# Designing an antibody Fv against a helix-turn-helix protein

The target is a helix-turn-helix protein from Cnuella takakiae, or possibly one domain of it.

Target sequence (residues unprefixed): MNPNAEKIHFKDEASLKSIGQKIRAARKQNGLTIAALAFKCGVDDSQIGRMERGETNFTILSLLQVAHHLSTDPKELLP

Starting Fv (heavy chain H: and light chain L:, each numbered sequentially): VH: EVQLQESGPSLVKPSQTLSLTCSVTGDSITSGQWSWIRKFPGNKLEYMGYINFDGSTLYHPSLKSRISITRDTSKNQHYLQLSSVTTEDTATYYCANLLKNYWGEGTLVTVSA VL: DIVLTQSPATLSVTPGDSVSLSCRASQSVEIVLHWYQQKSHESPRLLIKYASTLVSGIPSRFSGSGSGTDFTLSINSVETEDFGMYFCQQIGSDLDTFGGGTKLEIK

In silico complex, binder last:
Amino acid sequence: MNPNAEKIHFKDEASLKSIGQKIRAARKQNGLTIAALAFKCGVDDSQIGRMERGETNFTILSLLQVAHHLSTDPKELLP
Amino acid sequence: EVQLQESGPSLVKPSQTLSLTCSVTGDSITSGQWSWIRKFPGNKLEYMGYINFDGSTLYHPSLKSRISITRDTSKNQHYLQLSSVTTEDTATYYCANLLKNYWGEGTLVTVSA
Amino acid sequence: DIVLTQSPATLSVTPGDSVSLSCRASQSVEIVLHWYQQKSHESPRLLIKYASTLVSGIPSRFSGSGSGTDFTLSINSVETEDFGMYFCQQIGSDLDTFGGGTKLEIK
């Protein structure tokens, strides 16, 4: 019998760090603080901070929302 | 379509103030960060500084005592002033929004007696 | 401030050659480094964003690599329209800076 194995989820810390570095760069070039970007996105400051440090596997919609408020093509944020 | 256009005198005498205008159409200067960059005759680029959407500025340390970047949001223009110029300030001056990859055409300013 | 050192200062090649241009940062800029081409009497043209992301409309013979302090722009099979100046730019600090440039010229 093959019991339901725990689903293997994709992990890519390097990609998350790369995306985070690009988010931080775009935020700085917009002249925004973390708090200002978080306010525009309707999320907590800590959530933006974790995204920028590559410390969360955020949703694709979160990435699109951040890219929107940074006037940045989301495709350029992806590795 | 977004357009950036530099304007101002092409010849400035030493010790005077170089003054340039960047006119922006198709986007608002109250959004994002707006920069001045210059290219010297030796093909070196220098990032001079920026003005943010909120009016705050940051300048290259070597220019800090001589540079001022300001704006008039009602005209959608931002301005460069560089005081006490010498012949070493001869360059092509660009205004830009680097995040959005907007560049003006550039204007050559010659500093000579 | 962060100093970007580009080498070589001049690179003389024949069309069809493949070349690599170097940009070294005085401290880490992570991946936040862009590459520009500038031809005489033109505004800079953005080629590569974030070390390796090819900008839309730029020919695929251009590619970028590197992270931290060492970055490379590669041109596979140089074409006659590729001659001109190439600059790296960092965005990782409070003030953006450009490298000194590499001139790509016909041999």

Nothing here is measured: every structure and every effect on binding comes from a prediction.

## Design 1: H:Phe53 and L:Ile91

With tyrosine in place of H:Phe53 and leucine in place of L:Ile91, the predicted effect on binding is unfavorable. In the starting Fv, H:Phe53 of CDR-H2 rests on the target's Gly31–Leu32 loop, and L:Ile91 of CDR-L3 lies against Gln29 in the preceding helix. The variant cannot be placed reliably, so contacts offer no explanation. The starting Fv remains the working design.

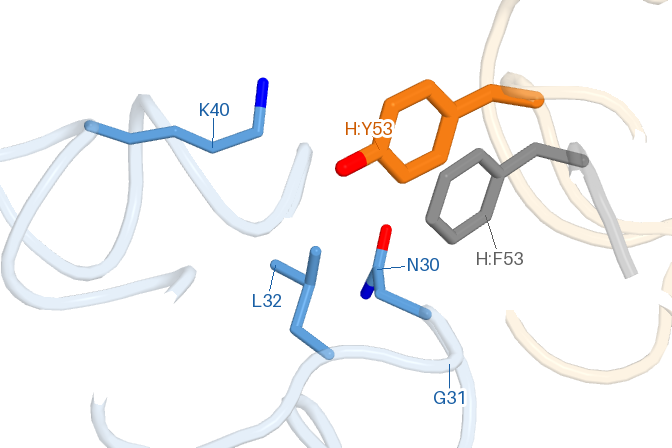
Tyrosine in place of H:Phe53 near Asn30, Gly31, Leu32 and Lys40, with the old side chain gray, the new one orange and target residues blue. The close-ups each come from a single predicted structure, whose polar contacts are dashed; the text follows the consensus of the predictions, so the two can differ.

## Design 2: H:Phe53 and L:Gly92

Tyrosine in place of H:Phe53, paired with arginine in place of L:Gly92, is computed to be strongly favorable toward the target. The tyrosine keeps an aromatic ring on Leu32. Where the CDR-L3 glycine only grazed Lys28, the arginine makes a backbone hydrogen bond with Arg24, despite bringing like charges close. L:Ile31 loses touch with Ser18. The credit cannot be divided, and both edits enter the working design.

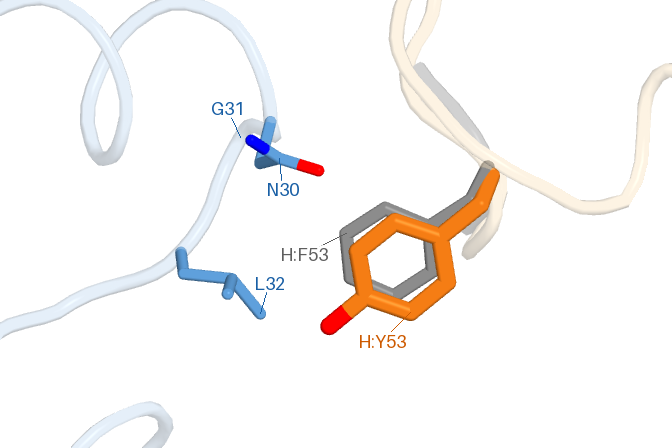
Tyrosine in place of H:Phe53, beside Asn30, Gly31 and Leu32.

## Design 3: H:Gln33

In terms of predicted binding, alanine in place of H:Gln33 makes the binder far inferior to the working design. This CDR-H1 glutamine lies against Gln29 and hydrogen-bonds to the Lys28 backbone, whereas alanine merely brushes Gln29 and Asn30. H:Asn52 gains a bond to the Gly31 backbone, which in this setting apparently does not compensate. The edit is dropped.

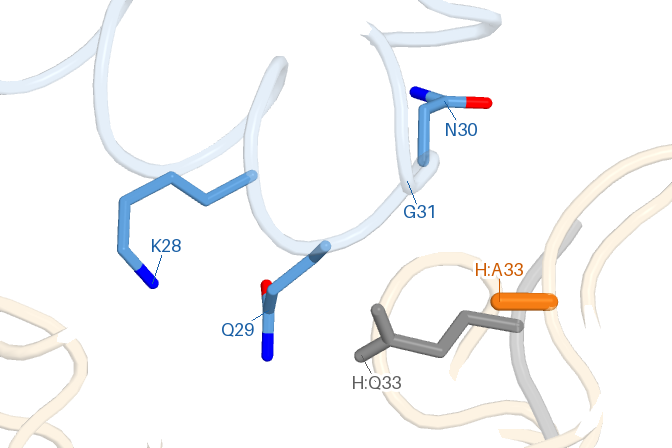
Alanine in place of H:Gln33, with Lys28, Gln29, Asn30 and Gly31.

## Design 4: H:Gly32 and L:Tyr50

Carrying threonine in place of H:Gly32 and leucine in place of L:Tyr50, the binder is predicted to be much weaker than the working design. The CDR-H1 glycine just reaches Asn30, and the CDR-L2 tyrosine lies against Lys22. No dependable binding arrangement emerges. Stiffening a loop or taking a ring away from the lysine could each be costly, and neither edit is kept.

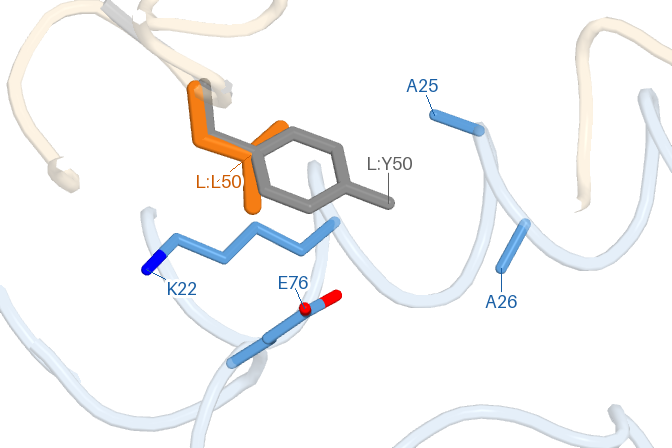
Leucine in place of L:Tyr50, laid onto the earlier pose near Lys22, Ala25, Ala26 and Glu76.

## Design 5: L:Glu30, L:Lys49 and L:Tyr50

Tyrosine in place of L:Glu30, with asparagine in place of both L:Lys49 and L:Tyr50, leaves a much weaker binder in the prediction. The original residues meet Gln21, Glu76 and Lys22 respectively, the framework lysine through a salt bridge. Now the Fv docks differently: L:Tyr30 meets Ala35 and Phe39, L:Asn49 touches Gly31, and L:Asn50 bonds to the Gly31 backbone and touches Thr33. These contacts seem a poor exchange, and the edits are discarded.

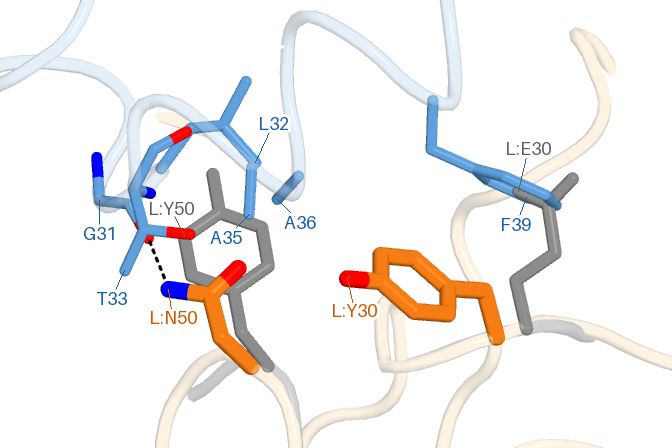
Asparagine in place of L:Tyr50 and tyrosine in place of L:Glu30, with the old binder laid onto the new pose near Gly31, Thr33, Ala35 and Phe39.

## Design 6: H:Leu99 and L:Arg92

For asparagine in place of H:Leu99 and leucine in place of L:Arg92, the modelled effect is about neutral. In CDR-H3, leucine covers Ala26 and Gln29. Asparagine keeps Gln29 and hydrogen-bonds to Asn30 and the Leu70 backbone, while L:Asp96 gains a bond to Gln29. Position L:92 moves its backbone bond from Arg24 to Lys28, and L:Ile31 and L:Ser93 lose theirs to Gln21 and Lys28. Gains and losses may cancel. The working design stands.

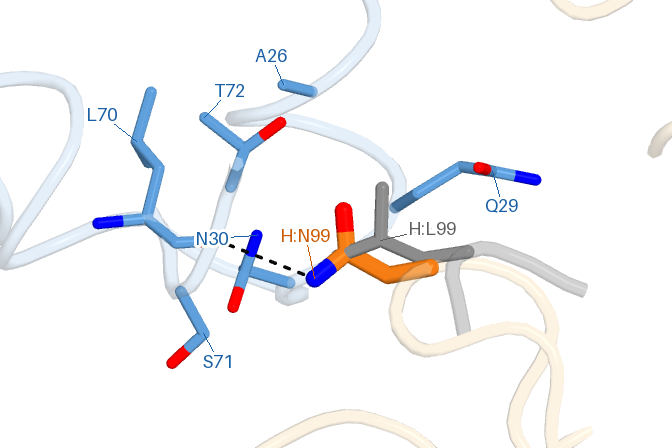
Asparagine in place of H:Leu99, among Ala26, Gln29, Asn30 and Leu70.

## Design 7: H:Asn52 and L:Asp94

Tyrosine in place of H:Asn52, together with serine in place of L:Asp94, is predicted to be strongly unfavorable. The CDR-H2 asparagine sits against Gly31, and the CDR-L3 aspartate lightly touches Lys28. The complex becomes too uncertain to read, so either added bulk at the loop or lost charge near the lysine could be responsible. Both edits are set aside.

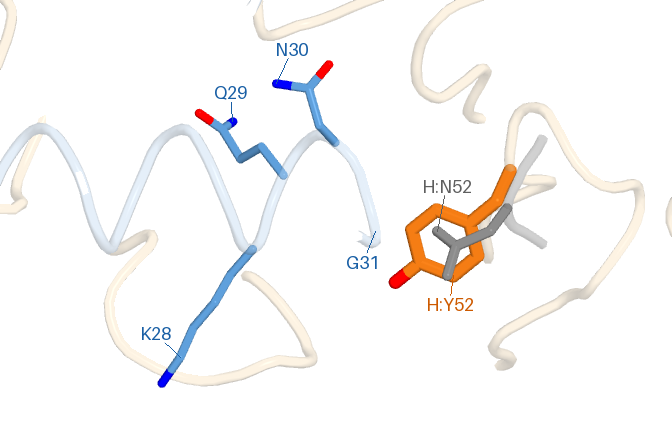
Tyrosine in place of H:Asn52, near Lys28, Gln29, Asn30 and Gly31.

## Design 8: L:Glu30 and L:Ile31

As modelled, arginine in place of L:Glu30 and leucine in place of L:Ile31 make the binder far inferior to the working design. Both CDR-L1 residues contact Gln21, and the isoleucine adds a backbone bond to it and touches Lys22. The variant has no trustworthy placement. Reversing a charge near the basic Lys22 and Arg24 is a plausible cause, though the leucine may contribute. Neither is retained.

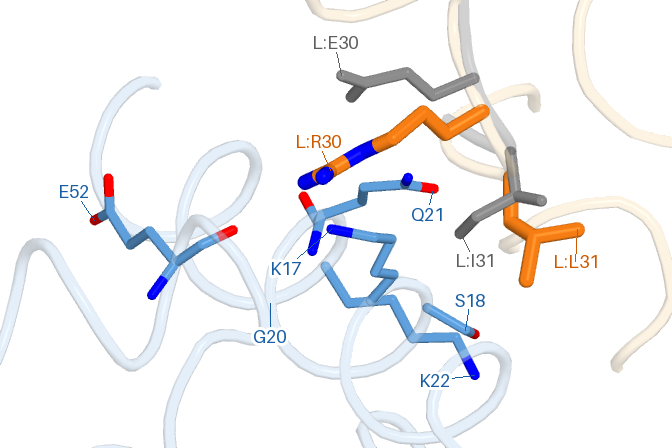
Arginine in place of L:Glu30 and leucine in place of L:Ile31, laid onto the earlier pose near Ser18, Gln21 and Lys22.

## Design 9: L:Glu30

Carrying only asparagine in place of L:Glu30, the binder is expected to be much weaker than the working design. Again its position on the target is unresolved. The glutamate rests on Gln21, and in the starting Fv it also forms a salt bridge with Arg24. Every replacement tried removes the negative charge, suggesting that charge matters, although reach may too. The glutamate stays.

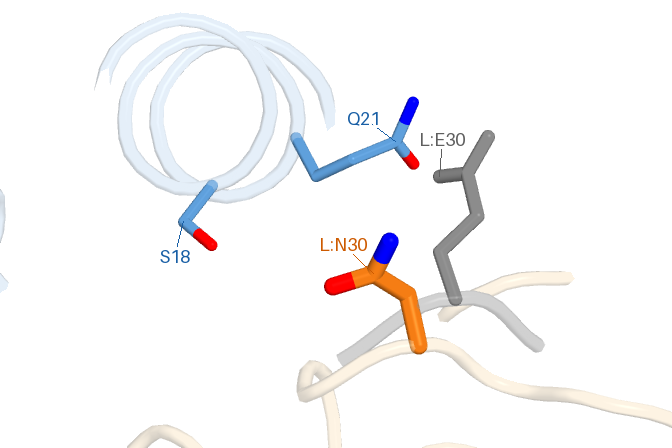
Asparagine in place of L:Glu30, with Ser18 and Gln21.

## Design 10: H:Leu99 and L:Ile91

Phenylalanine in place of H:Leu99 and leucine in place of L:Ile91 leave a weaker predicted binder. The ring covers Ala26 and Gln29 as leucine did, position L:91 still meets Gln29, and L:Ile31 regains Ser18. Such similar contacts do not explain the decline. The working design is unchanged.

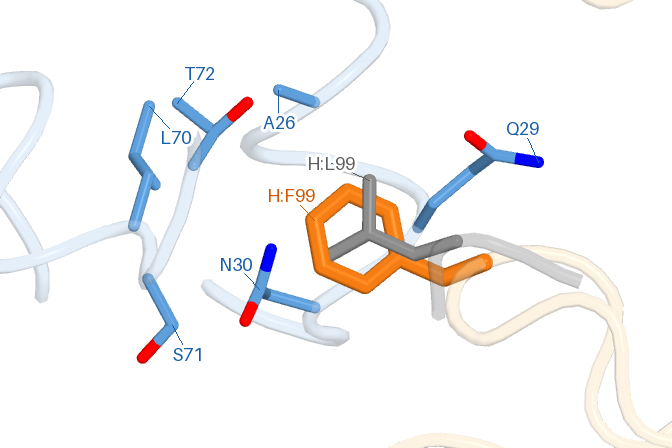
Phenylalanine in place of H:Leu99, near Ala26, Gln29, Asn30 and Leu70.

## Design 11: H:Asn52

For tyrosine in place of H:Asn52 alone, the computed effect is strongly unfavorable. The ring extends the contact from Gly31 to Asn30, and the tyrosine hydrogen-bonds to the Lys28 backbone, but H:Gln33 loses its own bond there. The larger residue seems to displace a neighbor's interaction. This edit could by itself account for the loss in design 7, and it is not kept.

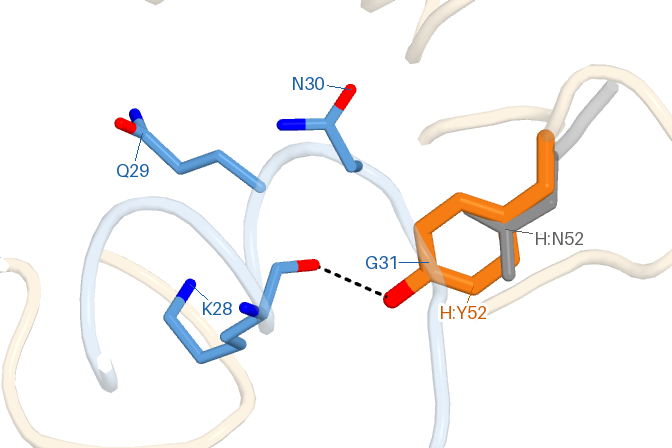
Tyrosine in place of H:Asn52, beside Lys28, Asn30 and Gly31.

## Design 12: L:Ile91

Tyrosine in place of L:Ile91 is predicted to be highly unfavorable toward the target. Isoleucine fits against Gln29, whereas the tyrosine variant finds no convincing pose. The space beside this helix may be too tight for an aromatic ring. Isoleucine stays in the working design.

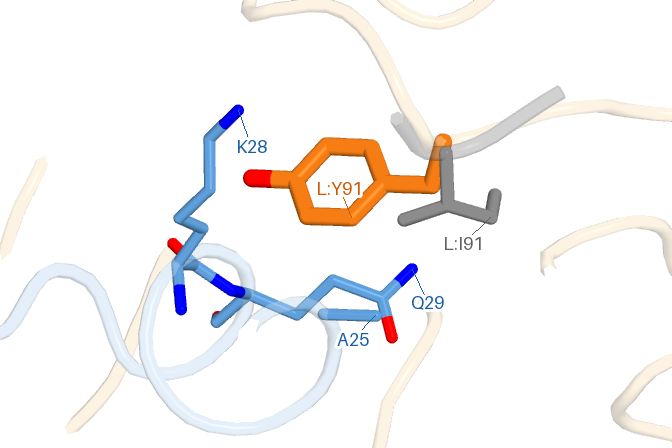
Tyrosine in place of L:Ile91, with Ala25, Lys28 and Gln29.

## Design 13: H:Leu99

In terms of predicted binding, asparagine in place of H:Leu99 makes the binder superior to the working design. It gives up Ala26, keeps Gln29, and hydrogen-bonds to Asn30 and the Leu70 backbone. L:Asp96 also bonds to Gln29, and L:Thr53 reaches Glu76. An amide can both donate and accept hydrogen bonds, which probably suits this polar pocket. The comparison with design 6 implies that leucine at L:92 cancelled the benefit there. The asparagine is carried forward.

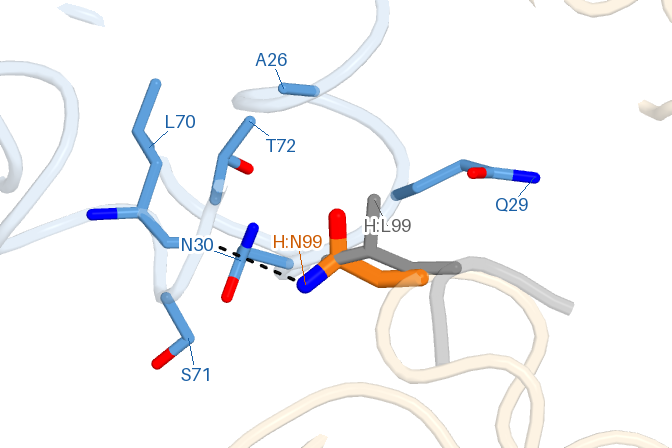
Asparagine in place of H:Leu99, with Gln29, Asn30, Leu70, Ser71 and Thr72.

## Design 14: H:Gln33, H:Asp54 and L:Ile91

Carrying alanine in place of both H:Gln33 and H:Asp54, plus leucine in place of L:Ile91, the binder is predicted to be stronger than the working design. H:Ala33 rests on Asn30, giving up the glutamine's hold on Lys28 and Gln29. L:Leu91 keeps Gln29 but not Ala25, and position H:54 in CDR-H2 has no lasting target contact either way. Nearby, H:Tyr50 reaches Gly31, H:Asn52 bonds to the Gly31 backbone and H:Leu98 meets Gln29, while L:Arg92 loses its bond to Arg24.

The small alanine may let its neighbors close in, yet the same edit loses badly in design 3, and L:Leu91 also appears in earlier losing designs. Context evidently matters, and no single edit earns the credit. All three join the working design.

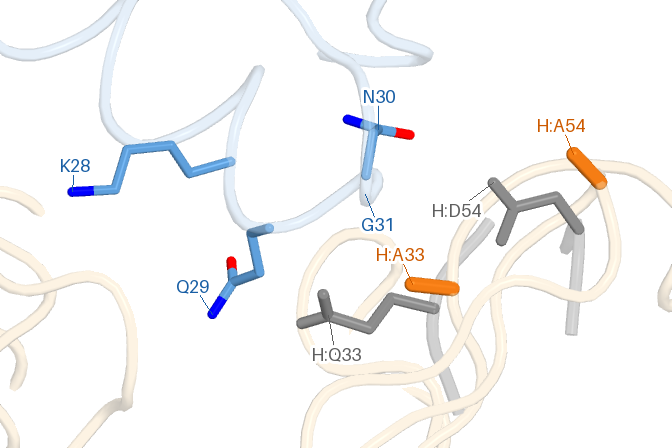
Alanine in place of H:Gln33 and H:Asp54, with Lys28, Gln29, Asn30 and Gly31.

## Design 15: H:Ala33, H:Tyr53 and H:Asn99

Arginine in place of H:Ala33, phenylalanine in place of H:Tyr53 and leucine in place of H:Asn99 leave a much weaker binder in the model. The original residues hold Asn30, Leu32 and the polar pocket by Leu70, and the variant cannot be positioned with confidence. Leucine cannot make the amide's hydrogen bonds, and arginine may crowd Asn30, but the causes are not separable. None is kept.

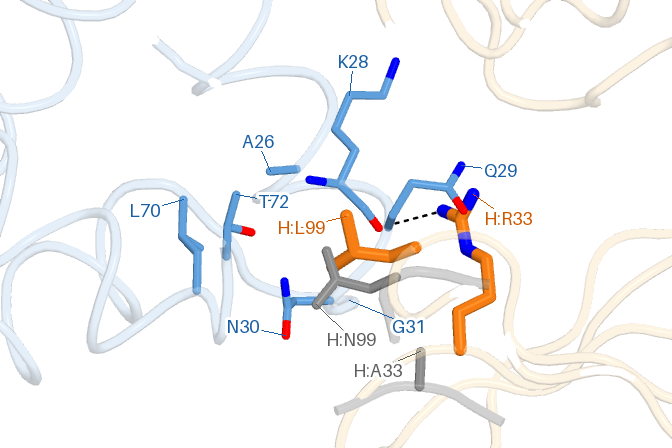
Leucine in place of H:Asn99 and arginine in place of H:Ala33, near Gln29, Asn30, Gly31 and Leu70.

## Design 16: H:Tyr53, H:Asn99 and H:Lys100

With alanine in place of H:Tyr53, phenylalanine in place of H:Asn99 and arginine in place of H:Lys100, the predicted effect is strongly unfavorable. Alanine no longer holds Leu32. Phenylalanine spreads over Ala26, Gln29, Asn30 and Thr72 without the hydrogen bonds, and arginine, like lysine, only skims Ser71. L:Lys49 and L:Thr53 no longer lie against Glu76. Broader nonpolar contact at H:99 apparently cannot offset these losses, and the edits are dropped.

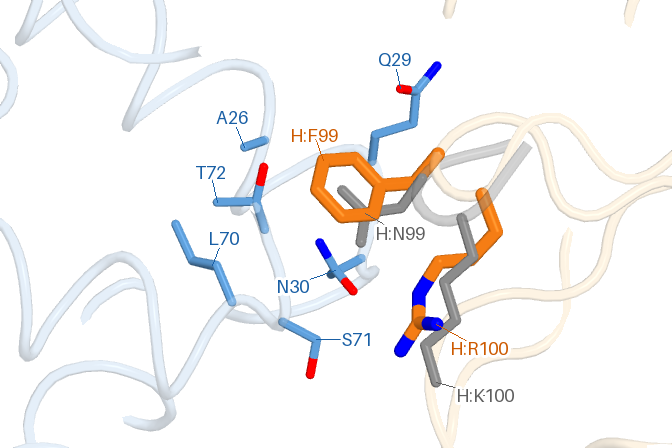
Phenylalanine in place of H:Asn99 and arginine in place of H:Lys100, near Asn30, Leu70, Ser71 and Thr72.

## Design 17: H:Ala33, L:Ile31 and L:Ser93

Isoleucine in place of H:Ala33, valine in place of L:Ile31 and glycine in place of L:Ser93 are computed to be highly unfavorable together. H:Ile33 touches Gln29 as well as Asn30. Valine keeps Gln21 and Lys22 and makes a backbone bond with Gln21, but misses Ser18. Glycine preserves the backbone bond to Lys28. However, H:Tyr50 leaves Gly31, H:Leu98 leaves Gln29, and H:Asn99 loses its bond to Asn30. The branched isoleucine may wedge these neighbors away, though it is not tested alone. The working design stands.

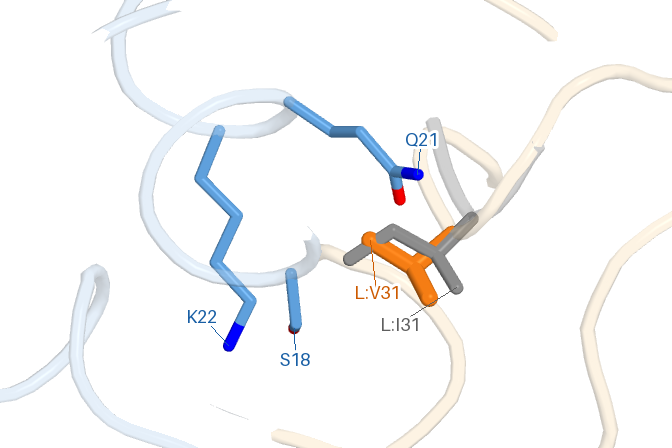
Valine in place of L:Ile31, with Ser18, Gln21 and Lys22.

## Design 18: H:Ala33, H:Tyr53 and H:Asn99

For predicted binding, proline in place of H:Ala33, phenylalanine in place of H:Tyr53 and aspartate in place of H:Asn99 make the binder far inferior to the working design. No reliable complex remains to show what becomes of the contacts with Asn30, Leu32 and Leu70. Aspartate cannot donate a side-chain hydrogen bond to a backbone carbonyl, and proline may distort CDR-H1, but both explanations are conjecture. The edits are discarded.

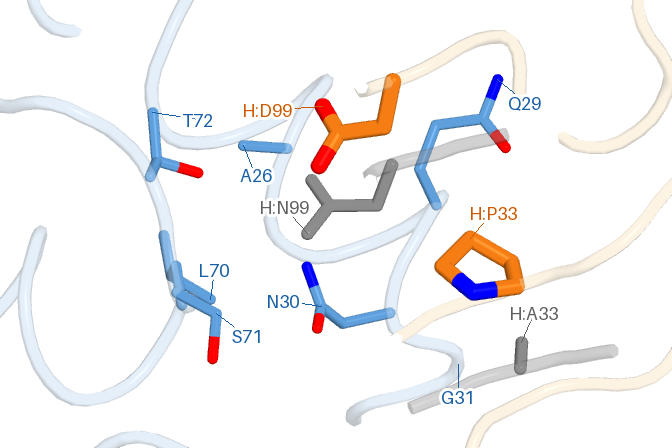
Aspartate in place of H:Asn99 and proline in place of H:Ala33, near Gln29, Asn30, Gly31 and Leu70.

## What this target wants

The best design overall is design 14, which has a confidently modelled interface and is predicted to bind far better than the starting Fv. It carries H:Ala33, H:Tyr53, H:Ala54, H:Asn99, L:Leu91 and L:Arg92.

Final sequence: VH: EVQLQESGPSLVKPSQTLSLTCSVTGDSITSGAWSWIRKFPGNKLEYMGYINYAGSTLYHPSLKSRISITRDTSKNQHYLQLSSVTTEDTATYYCANLNKNYWGEGTLVTVSA VL: DIVLTQSPATLSVTPGDSVSLSCRASQSVEIVLHWYQQKSHESPRLLIKYASTLVSGIPSRFSGSGSGTDFTLSINSVETEDFGMYFCQQLRSDLDTFGGGTKLEIK

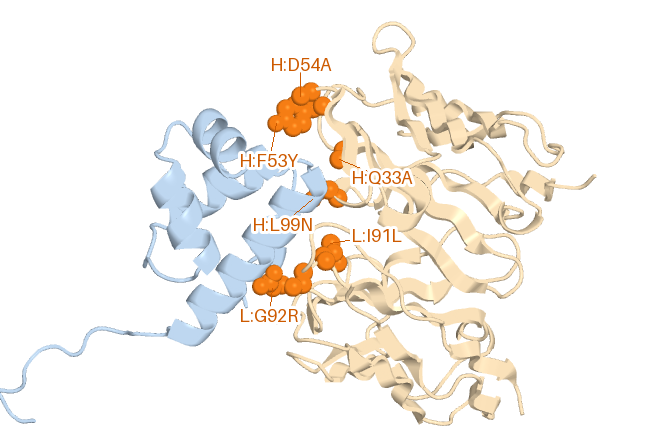
The whole final complex, with the target pale blue, the binder pale orange and side chains that differ from the start as orange spheres.

The predictions favor a binder that follows the helix from Ser18 to Asn30 and caps the Gly31–Leu32 loop. Along the helix, they favor glutamate at L:30, aliphatic L:Ile31 and L:Val32 around Gln21, and L:Tyr50 against Lys22. L:Lys49 pairs with Glu76, and L:Asp94 with Lys28. L:Arg92 and L:Ser93 make backbone bonds with Lys28, and arginine at L:92 fares better than leucine despite the nearby positive charges.

At the helix end, the predictions favor aliphatic residues at L:91 and H:98 against Gln29, and an amide at H:99 that bonds to Asn30 and the Leu70 backbone, the clearest gain from a single edit. The loop is best served by a compact asparagine at H:52 and a tyrosine at H:53 over Leu32. Alanine at H:33 is favored only alongside its companion edits.

The predictions argue against tyrosine at H:52 or L:91 and against giving up L:Glu30. Less directly, since these edits come in combinations, they discourage bulky residues or proline in place of H:Ala33, nonpolar or acidic residues in place of H:Asn99, and the loss of L:Tyr50.